# Changes to an antibody Fv against a YgiT-type zinc finger protein

The target was a bacterial YgiT-type zinc finger domain-containing protein.

Target sequence: MCGEHQVSKQWVPTTFEYDEDGVSIRVPNVYAWVCPQDGEASFTPETTDELIATVRELITPAKRARERRSMPTEYIVRVA

Starting Fv, numbered sequentially along each chain: VH: QVQLVQSGAEVKKPGSSVKVSCKASGDSFTLYRFSWVRQAPGQGLEWMGGIDLILDKPNYAPKFQDTVTITADKSTNTVYMEMRSLRSEDTAVYYCASMPVGPSRFRRRRPWGQGTLVTVSS VL: QSALTQPASVSGSPGQSITISCTGTSSSIVDYDTVSWYQQHPGKAPKLMIFDVSKRPSGVSNRFSGSKSGNTASLTISGLQVEDEADYYCSSRIKDSNNVVFGGGTKLTVL

Predicted complex (target, then binder):
């Protein structure tokens, strides 16, 4: 249950976004329990572990890329 | 919904240390960033530092760099702030506050703990 | 001498609109896209009212709005109510850092 009127959370895909020091890591299509009223997301423990690992693996190379490049740059990793 | 419950008030002598705890309830503790903010009597809010639990990386305001240590225990969902070499001017209410790291939404809750009074006197 | 400057006090009458300013000393120090506003009643913890300049968390009245122009962020409270009487703080991230700074606070009095 979520929100001020006891609305049920829905199991839907959402985008996880992590920002640090002007670097952003986005992971789309992550399933979570999402409140339709305020957008609050609850991730399962398994998904949480995967997101942490993803951020830890990508943040150092992303920061290095930012230092090397003079303009906004996106790196896209497609896994399916 | 994340709720933050802090440890109780403390009375300390100058030169000693204090360790304040902040226990988070709710899911996904490690997807949060926590801050410690203090408020001396009659004064404004002062950011002391924080911790990023995804990277397990603390950061500090320069004023507190040498006297404050911020840590977390993921097994108990608890964040700690330890302040050493206490002086009377460190008398304040110490707050923890959290910001979830998650999906892009316009409406996010960022709760604060109830505060912990630390009194430093002889 | 905070990097963010607020007026010490503002006042208004019920039903009026008021604005509280938060001005930085230099645009090169503070990331003005990350300005937040907090409300604090006496004896209570601060409550987040606005984040990322103009976004409202769930449960915050639309009478509270935020904006920025240049080095100045503004909190506007419309339809002022007696319970809006509180201290208000702005905060922002330091540019290229995860460090945060608070403004000195503004006492709002509702007359």
């Amino acid at each position: 249950m979520c929100g001020e009127h006891q609305v049920s959370k829905q199991w839907v895909p959402t985008t996880f976004e992590y920002d640090e020091d002007g670097v952003s890591i986005r992971v789309p299509n992550v399933y979570a329990w999402v409140c339709p009223q305020d957008g609050e997301a609850s991730f399962t423990p398994e998904t949480t572990d995967e997101l942490i690992a993803t951020v830890r693996e990508l943040i150092t190379p992303a920061k290095r890329a930012r230092e090397r490049r003079s303009m906004p740059t996106e790196y896209i990793v497609r896994v399916a | 919904q994340v709720q933050l419950v802090q440890s109780g008030a403390e009375v300390k002598k100058p030169g000693s240390s204090v360790k304040v705890s902040c226990k988070a309830s709710g899911d996904s503790f490690t997807l949060y960033r926590f801050s410690w903010v203090r408020q001396a009597p009659g004064q404004g809010l002062e950011w002391m530092g924080g911790i990023d639990l995804i990277l397990d990386k603390p950061n500090y305001a320069p004023k507190f760099q040498d006297t404050v240590t911020i840590t977390a225990d993921k097994s108990t969902n608890t964040v700690y702030m330890e302040m050493r070499s206490l002086r009377s001017e460190d008398t304040a209410v110490y707050y923890c506050a959290s910001m979830p790291v998650g999906p892009s939404r316009f409406r996010r809750r960022r709760p604060w703990g109830q505060g912990t009074l630390v009194t430093v006197s002889s | 001498q905070s990097a963010l400057t607020q007026p010490a006090s503002v006042s208004g009458s019920p039903g009026q609109s008021i604005t509280i300013s938060c001005t930085g000393t230099s645009s090169s120090i503070v990331d003005y896209d990350t300005v937040s506003w907090y409300q604090q009643h006496p004896g209570k913890a601060p409550k987040l009212m606005i984040f990322d300049v103009s976004k409202r968390p769930s449960g915050v009245s639309n009478r509270f709005s935020g904006s920025k122009s240049g080095n100045t962020a503004s909190l506007t409270i419309s339809g002022l109510q007696v319970e809006d009487e509180a201290d208000y703080y702005c905060s922002s991230r330091i540019k290229d850092s995860n460090n945060v700074v608070f403004g000195g606070g503004t006492k709002l009095t509702v007359l």

Every structure and every shift in binding described here was predicted, not measured.

## Round 1: heavy-chain Ser28→Asn, Asp52→Asn, Leu55→Met and Pro103→Thr

Heavy-chain Ser28 hydrogen-bonded to the target's Phe43 backbone, and Asp52 to its Tyr18. Leu55 lay against target Tyr18 and Arg56, and Pro103 grazed target Glu17. The predicted effect of these changes was stronger binding, and this design became the reference for further changes.

Asn28 kept the backbone bond, rested on target Phe43 and bonded to target Thr48, plausibly because an amide offers more reach than a hydroxyl. Asn52 retained its bond, and Met55 reached target Ile59. No change could be credited alone.

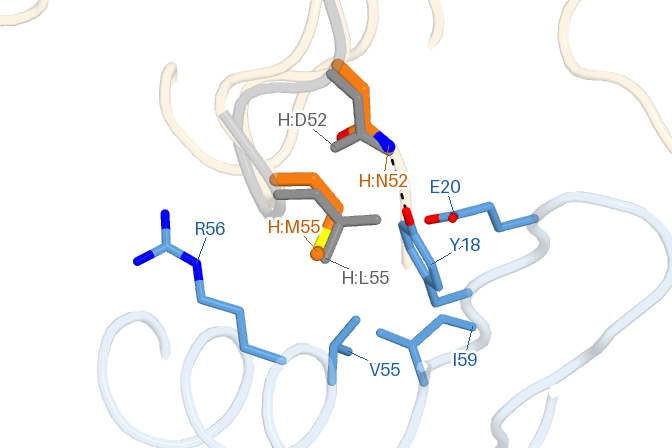
Heavy-chain Leu55→Met and Asp52→Asn, with old side chains gray, new ones orange, and target residues including Tyr18, Arg56 and Ile59 blue. The close-ups each come from a single predicted structure, whose polar contacts are dashed; the discussion ignores those that don't recur across predictions.

## Round 2: light-chain Asp96→Ser

Light-chain Asp96 formed a salt bridge with target Arg66. Serine left predicted affinity about as it was, and the reference stood. The bridge vanished without replacement, suggesting that it contributed little.

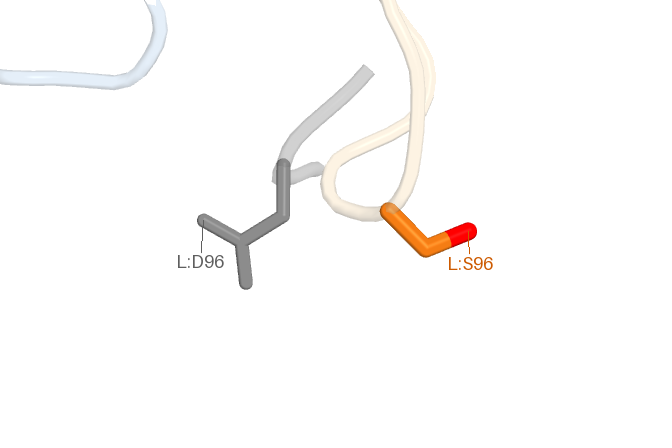
Light-chain Asp96→Ser, with the old binder overlaid on the new pose.

## Round 3: heavy-chain Arg109→Leu

Heavy-chain Arg109 formed a salt bridge with target Glu40. With leucine, modelled target engagement fell below that of the reference, so arginine stayed. Leucine found no stable partner, and this acidic target loop probably favored a long, positive side chain.

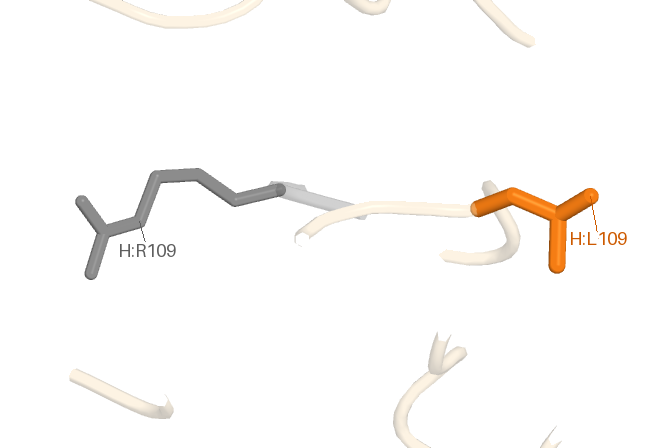
Heavy-chain Arg109→Leu, with the old binder overlaid on the new pose.

## Round 4: heavy-chain Asn28→Met, Arg33→Lys, Asp56→Ala and Arg105→Lys

Heavy-chain Asn28 bonded to target Phe43 and Thr48, and Arg33 to the target's Asp19 backbone. Asp56 brushed target Arg56, while Arg105 had no regular partner. Introducing the changes was predicted to lower binding, and they were dropped.

Met28 lay against target Ser42 and Phe43 without hydrogen bonds, and Lys33 lost contact despite keeping its charge. The missing bonds may explain the decline.

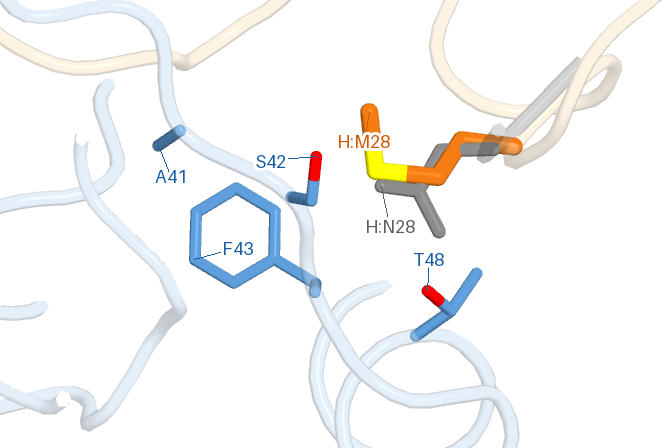
Heavy-chain Asn28→Met beside target Ser42, Phe43 and Thr48.

## Round 5: heavy-chain Thr30→His, Asp56→Asn, Thr103→Arg and Arg109→Asn

Heavy-chain Thr30, Asp56 and Thr103 touched the target only lightly, whereas Arg109 paired with target Glu40. The expected effect was weaker binding, and none of the changes was kept.

Arg103 gained a backbone hydrogen bond with target Asp19, but Asn109 merely skimmed target Glu40. As in round 3, losing that salt bridge was a likely cost.

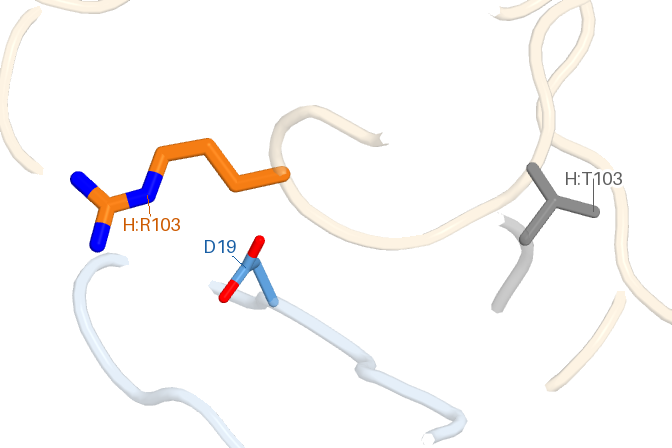
Heavy-chain Thr103→Arg near target Asp19, with the old binder overlaid on the new pose.

## Round 6: heavy-chain Val101→Asp

Heavy-chain Val101 sat against target Phe16 and Tyr18. Aspartate left computed affinity essentially unchanged and was not adopted.

It made no lasting contact, but heavy-chain Lys57 gained a salt bridge to target Glu20, and Thr103 settled against target Glu17. These gains may have offset the lost hydrophobic packing.

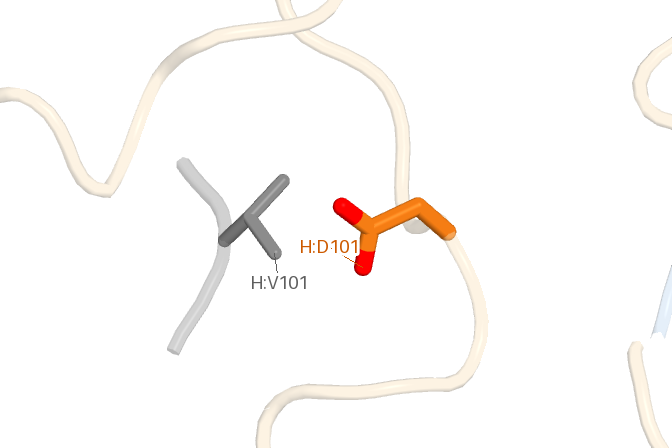
Heavy-chain Val101→Asp, with the old binder overlaid on the new pose.

## Round 7: light-chain Asp96→Tyr

Tyrosine replaced light-chain Asp96, the partner of target Arg66. Predicted engagement was comparable to that of the reference, which was retained. The ring only grazed target Asp21 and Arg66, again implying a dispensable salt bridge.

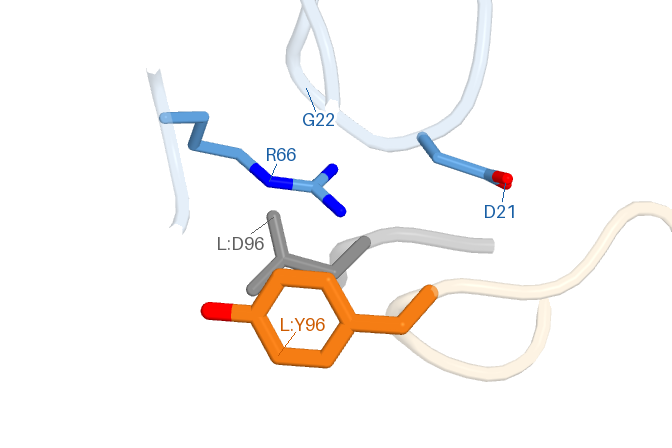
Light-chain Asp96→Tyr near target Asp21, Gly22 and Arg66.

## Round 8: heavy-chain Asp56→Tyr

Heavy-chain Asp56 lightly touched target Arg56. Introducing tyrosine was predicted to lower binding, so aspartate stayed.

Tyrosine found no partner, and heavy-chain Asp27 lost its hold on target Ser42. A short acidic side chain may have suited the nearby target arginine even without close contact.

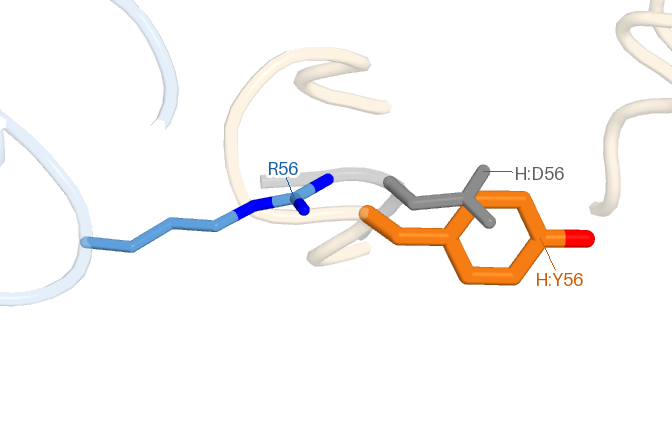
Heavy-chain Asp56→Tyr near target Arg56.

## Round 9: heavy-chain Asn52→Arg, Val101→Ile, Ser104→Ala and Arg105→Asn

Heavy-chain Asn52 bonded to target Tyr18, and Val101 contacted target Phe16 and Tyr18. Ser104 skimmed target Gly39, and Arg105 was unengaged. The modelled effect was weaker binding, and the set was discarded.

Arg52 traded the hydrogen bond for a salt bridge with target Glu20, Ile101 kept only target Tyr18, and Asn105 met target Gly39. The new ion pair apparently could not repay the losses around the target's aromatic residues.

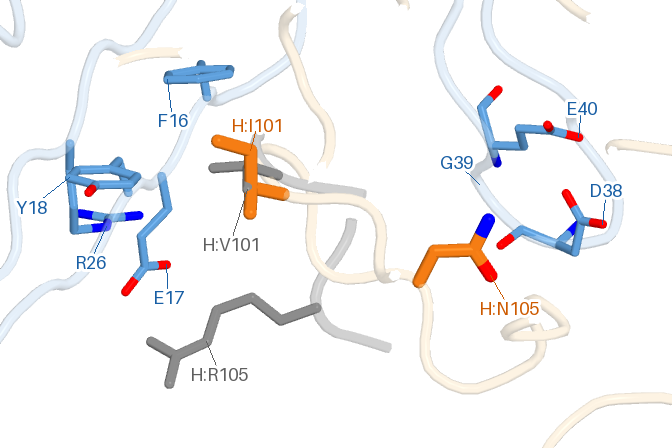
Heavy-chain Val101→Ile and Arg105→Asn with target Phe16, Tyr18 and Gly39.

## Round 10: heavy-chain Asp27→Ser, Asn28→Leu and Arg105→Val; light-chain Asp96→Phe

Heavy-chain Asp27 and Asn28 hydrogen-bonded to target Ser42, Phe43 and Thr48, while Arg105 was free. Light-chain Asp96 paired with target Arg66. The changes greatly weakened predicted affinity and were rejected.

Ser27 and Leu28 both lost contact, and heavy-chain Leu31 came away from target Phe43 and Ile52. Since light-chain position 96 had tolerated substitution, disruption of this first heavy-chain loop was the likeliest cause.

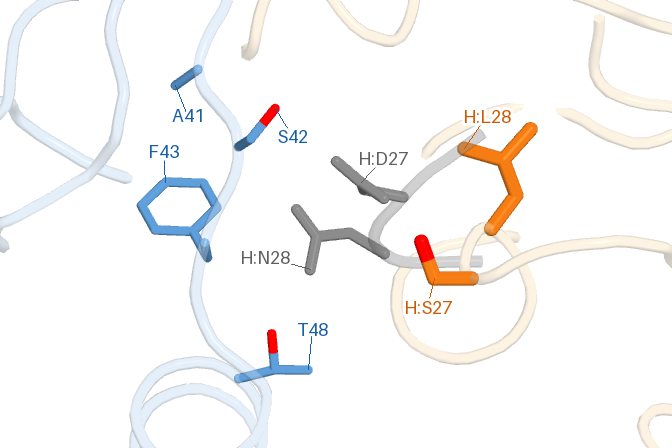
Heavy-chain Asn28→Leu and Asp27→Ser beside target Ser42, Phe43 and Thr48.

## Round 11: heavy-chain Leu53→Val, Asp56→Glu and Arg108→Gly; light-chain Arg93→Tyr

Heavy-chain Leu53 and Asp56 brushed target Arg56, heavy-chain Arg108 grazed target Glu17, and light-chain Arg93 skimmed target Asp21. Computed engagement was reduced relative to the reference, which stood.

None of the replacements held a contact, and heavy-chain Asp27 lost target Ser42. Removing arginines near target acids may have sacrificed longer-range attraction.

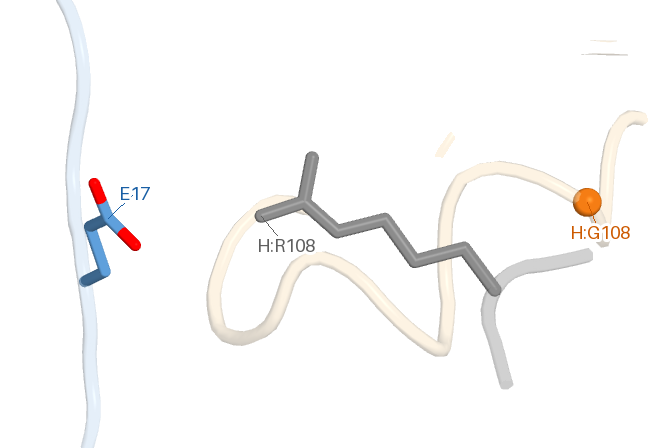
Heavy-chain Arg108→Gly near target Glu17.

## Round 12: heavy-chain Met55→Arg, Asp56→Ser, Gly102→Leu and Arg107→Glu

Heavy-chain Met55 rested on target Arg56 and Ile59, with Asp56 brushing the former. Gly102 bonded backbone to backbone with target Glu17, and Arg107 lay against target Asp38 and Gly39. Introducing the changes lowered predicted binding, and none was retained.

Arg55 paired with target Glu20 but approached the like-charged target Lys63. Leu102 met target Phe16 and Phe43 but lost the backbone bond, and Glu107 disengaged. Charge repulsion and the broken bond probably outweighed the gains.

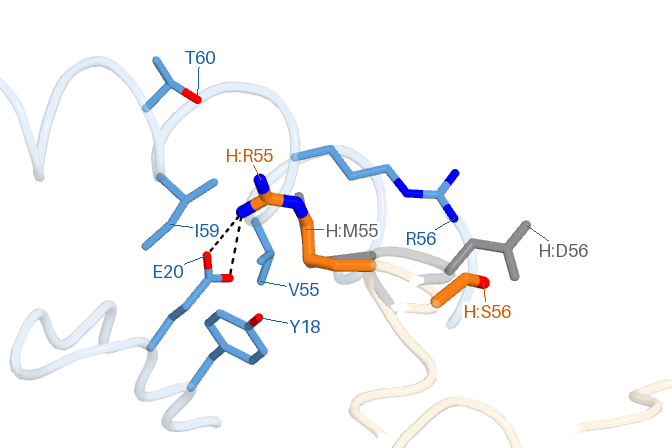
Heavy-chain Met55→Arg and Asp56→Ser with target Glu20, Arg56 and Ile59.

## Round 13: heavy-chain Leu53→Pro, Ser104→Tyr and Arg109→Lys; light-chain Ser97→Thr

Heavy-chain Arg109 paired with target Glu40, while the other three residues made only glancing contacts. The expected effect was weaker binding, and the reference stayed.

Lys109 did not preserve the salt bridge, hinting that charge alone was insufficient. Heavy-chain Asp27 and Asn28 also lost hydrogen bonds, so the cause remained uncertain.

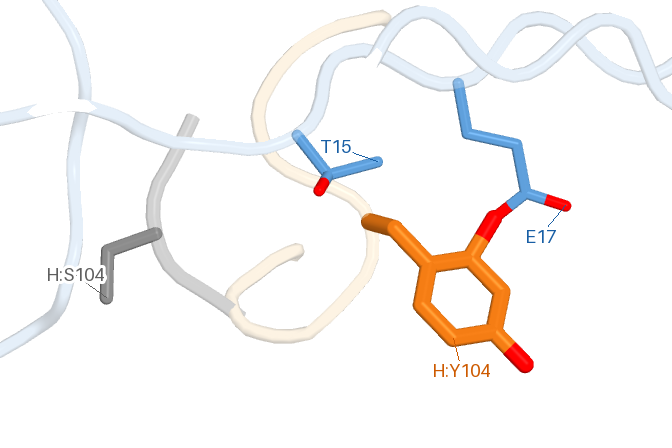
Heavy-chain Ser104→Tyr near target Thr15 and Glu17, with the old binder overlaid on the new pose.

## Round 14: heavy-chain Thr30→Lys

Heavy-chain Thr30 scarcely reached Thr48 and Ile52 on a target helix. Lysine improved predicted affinity and entered the reference.

It lay against both residues and formed a salt bridge with target Asp49. A long hydrocarbon stem with a charged tip evidently suited this mixed surface, which histidine had only grazed in round 5.

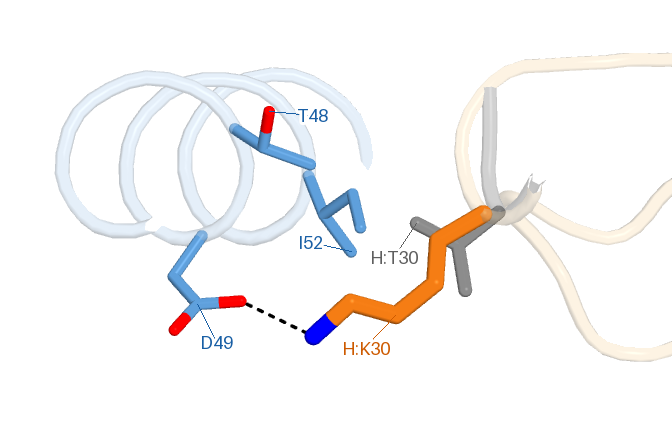
Heavy-chain Thr30→Lys with target Thr48, Asp49 and Ile52.

## Round 15: heavy-chain Val101→Phe, Gly102→Arg and Arg105→Gly; light-chain Tyr32→Trp

In the updated reference, heavy-chain Val101 touched target Phe16. Target Glu17 shared a backbone bond with heavy-chain Gly102 and a salt bridge with Arg105. Light-chain Tyr32 was unengaged. Predicted engagement improved, and all four changes were carried forward.

Phe101 spanned target Phe16, Ala41 and Phe43, while Arg102 kept the backbone bond and paired with target Asp19. Gly105 gave up its predecessor's bridge, Trp32 remained unengaged, and heavy-chain Asp56 gained a bridge to target Arg56. Fuller aromatic packing and better charge matching probably helped, though neither was isolated.

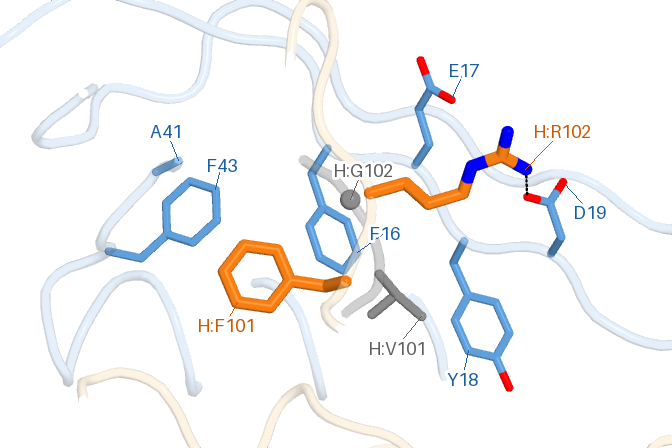
Heavy-chain Gly102→Arg and Val101→Phe with target Phe16, Glu17, Asp19 and Phe43.

## Round 16: heavy-chain Asn52→Lys, Arg102→Thr and Ser104→His; light-chain Asp96→Lys

Heavy-chain Asn52 bonded to target Tyr18, Arg102 to target Glu17 and Asp19, and Ser104 to target Thr14 and Thr15. Light-chain Asp96 paired with target Arg66. Introducing the changes was expected to lower binding, and they were dropped.

The main-chain pairing at positions 102 and 104 survived, but the replaced side chains' hydrogen bonds and salt bridges disappeared. Backbone pairing apparently needed that support.

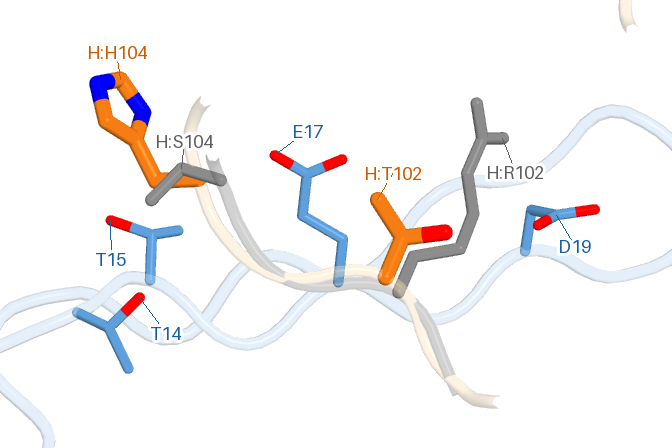
Heavy-chain Arg102→Thr and Ser104→His with target Thr14, Thr15, Glu17 and Asp19.

## Round 17: heavy-chain Ile54→Met, Thr103→Val and Phe106→Asp; light-chain Ser97→Thr

Heavy-chain Ile54 contacted target Tyr18, Val55 and Arg56; Thr103 met target Thr14, Thr15 and Phe43; and Phe106 covered target Asp38 through Glu40. Light-chain Ser97 brushed target Asp21. Predicted binding became neither stronger nor weaker, and the reference stood.

Met54 additionally reached target Phe16 and Ile52, whereas Asp106 largely withdrew from the acidic loop and heavy-chain Arg109 lost its bridge to target Asp38. Gains and losses may have cancelled.

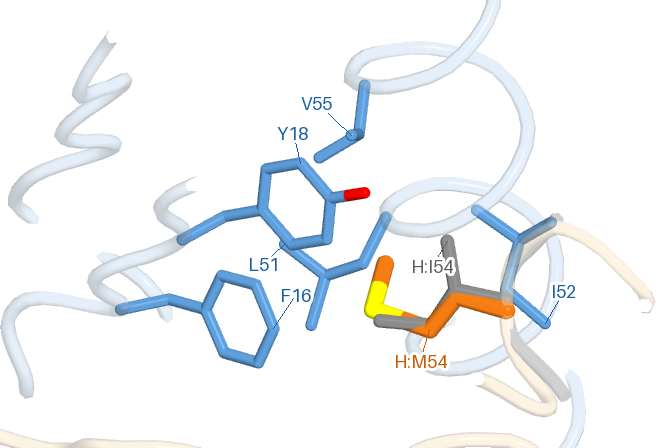
Heavy-chain Ile54→Met among target Phe16, Tyr18, Ile52 and Val55.

## The final design and what the predictions favored

The best design came from round 15, with predicted binding far better than at the start. It carried heavy-chain Ser28→Asn, Thr30→Lys, Asp52→Asn, Leu55→Met, Val101→Phe, Gly102→Arg, Pro103→Thr and Arg105→Gly, plus light-chain Tyr32→Trp.

Final sequence: VH: QVQLVQSGAEVKKPGSSVKVSCKASGDNFKLYRFSWVRQAPGQGLEWMGGINLIMDKPNYAPKFQDTVTITADKSTNTVYMEMRSLRSEDTAVYYCASMPFRTSGFRRRRPWGQGTLVTVSS VL: QSALTQPASVSGSPGQSITISCTGTSSSIVDWDTVSWYQQHPGKAPKLMIFDVSKRPSGVSNRFSGSKSGNTASLTISGLQVEDEADYYCSSRIKDSNNVVFGGGTKLTVL

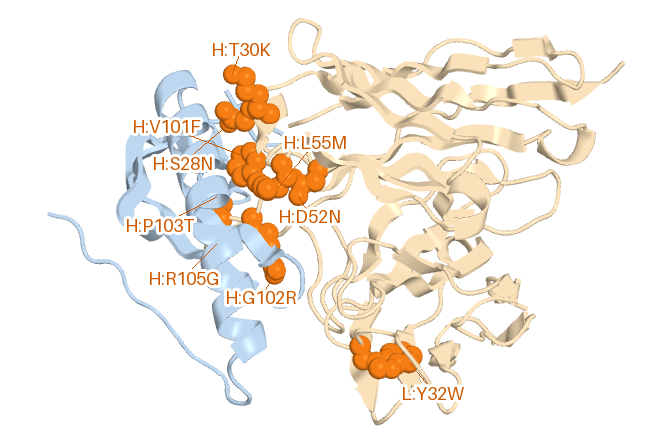
The final complex, with the target pale blue, the binder pale orange and side chains that differ from the start as orange spheres.

The predictions favored an interface carried by the heavy chain. Its first loop needed hydrogen-bonding Asp27 and Asn28 near target Ser42, Phe43 and Thr48, with Lys30 reaching target Asp49. Hydrophobic heavy-chain residues at 31, 54, 55 and 101 covered the target's aromatic residues and helix, beside a bond from Asn52 to target Tyr18. Heavy-chain Arg102 and Ser104 paired with the target strand through both backbone and side chain. Arginine suited heavy-chain positions 33, 107 and 109 near target acids, and aspartate suited position 56 opposite target Arg56.

Light-chain position 96 was tolerant. Designs fared worse in the predictions when they made heavy-chain position 28 hydrophobic, put long cations at 52, or replaced Asp56 or Arg109, although only the last two were tested alone.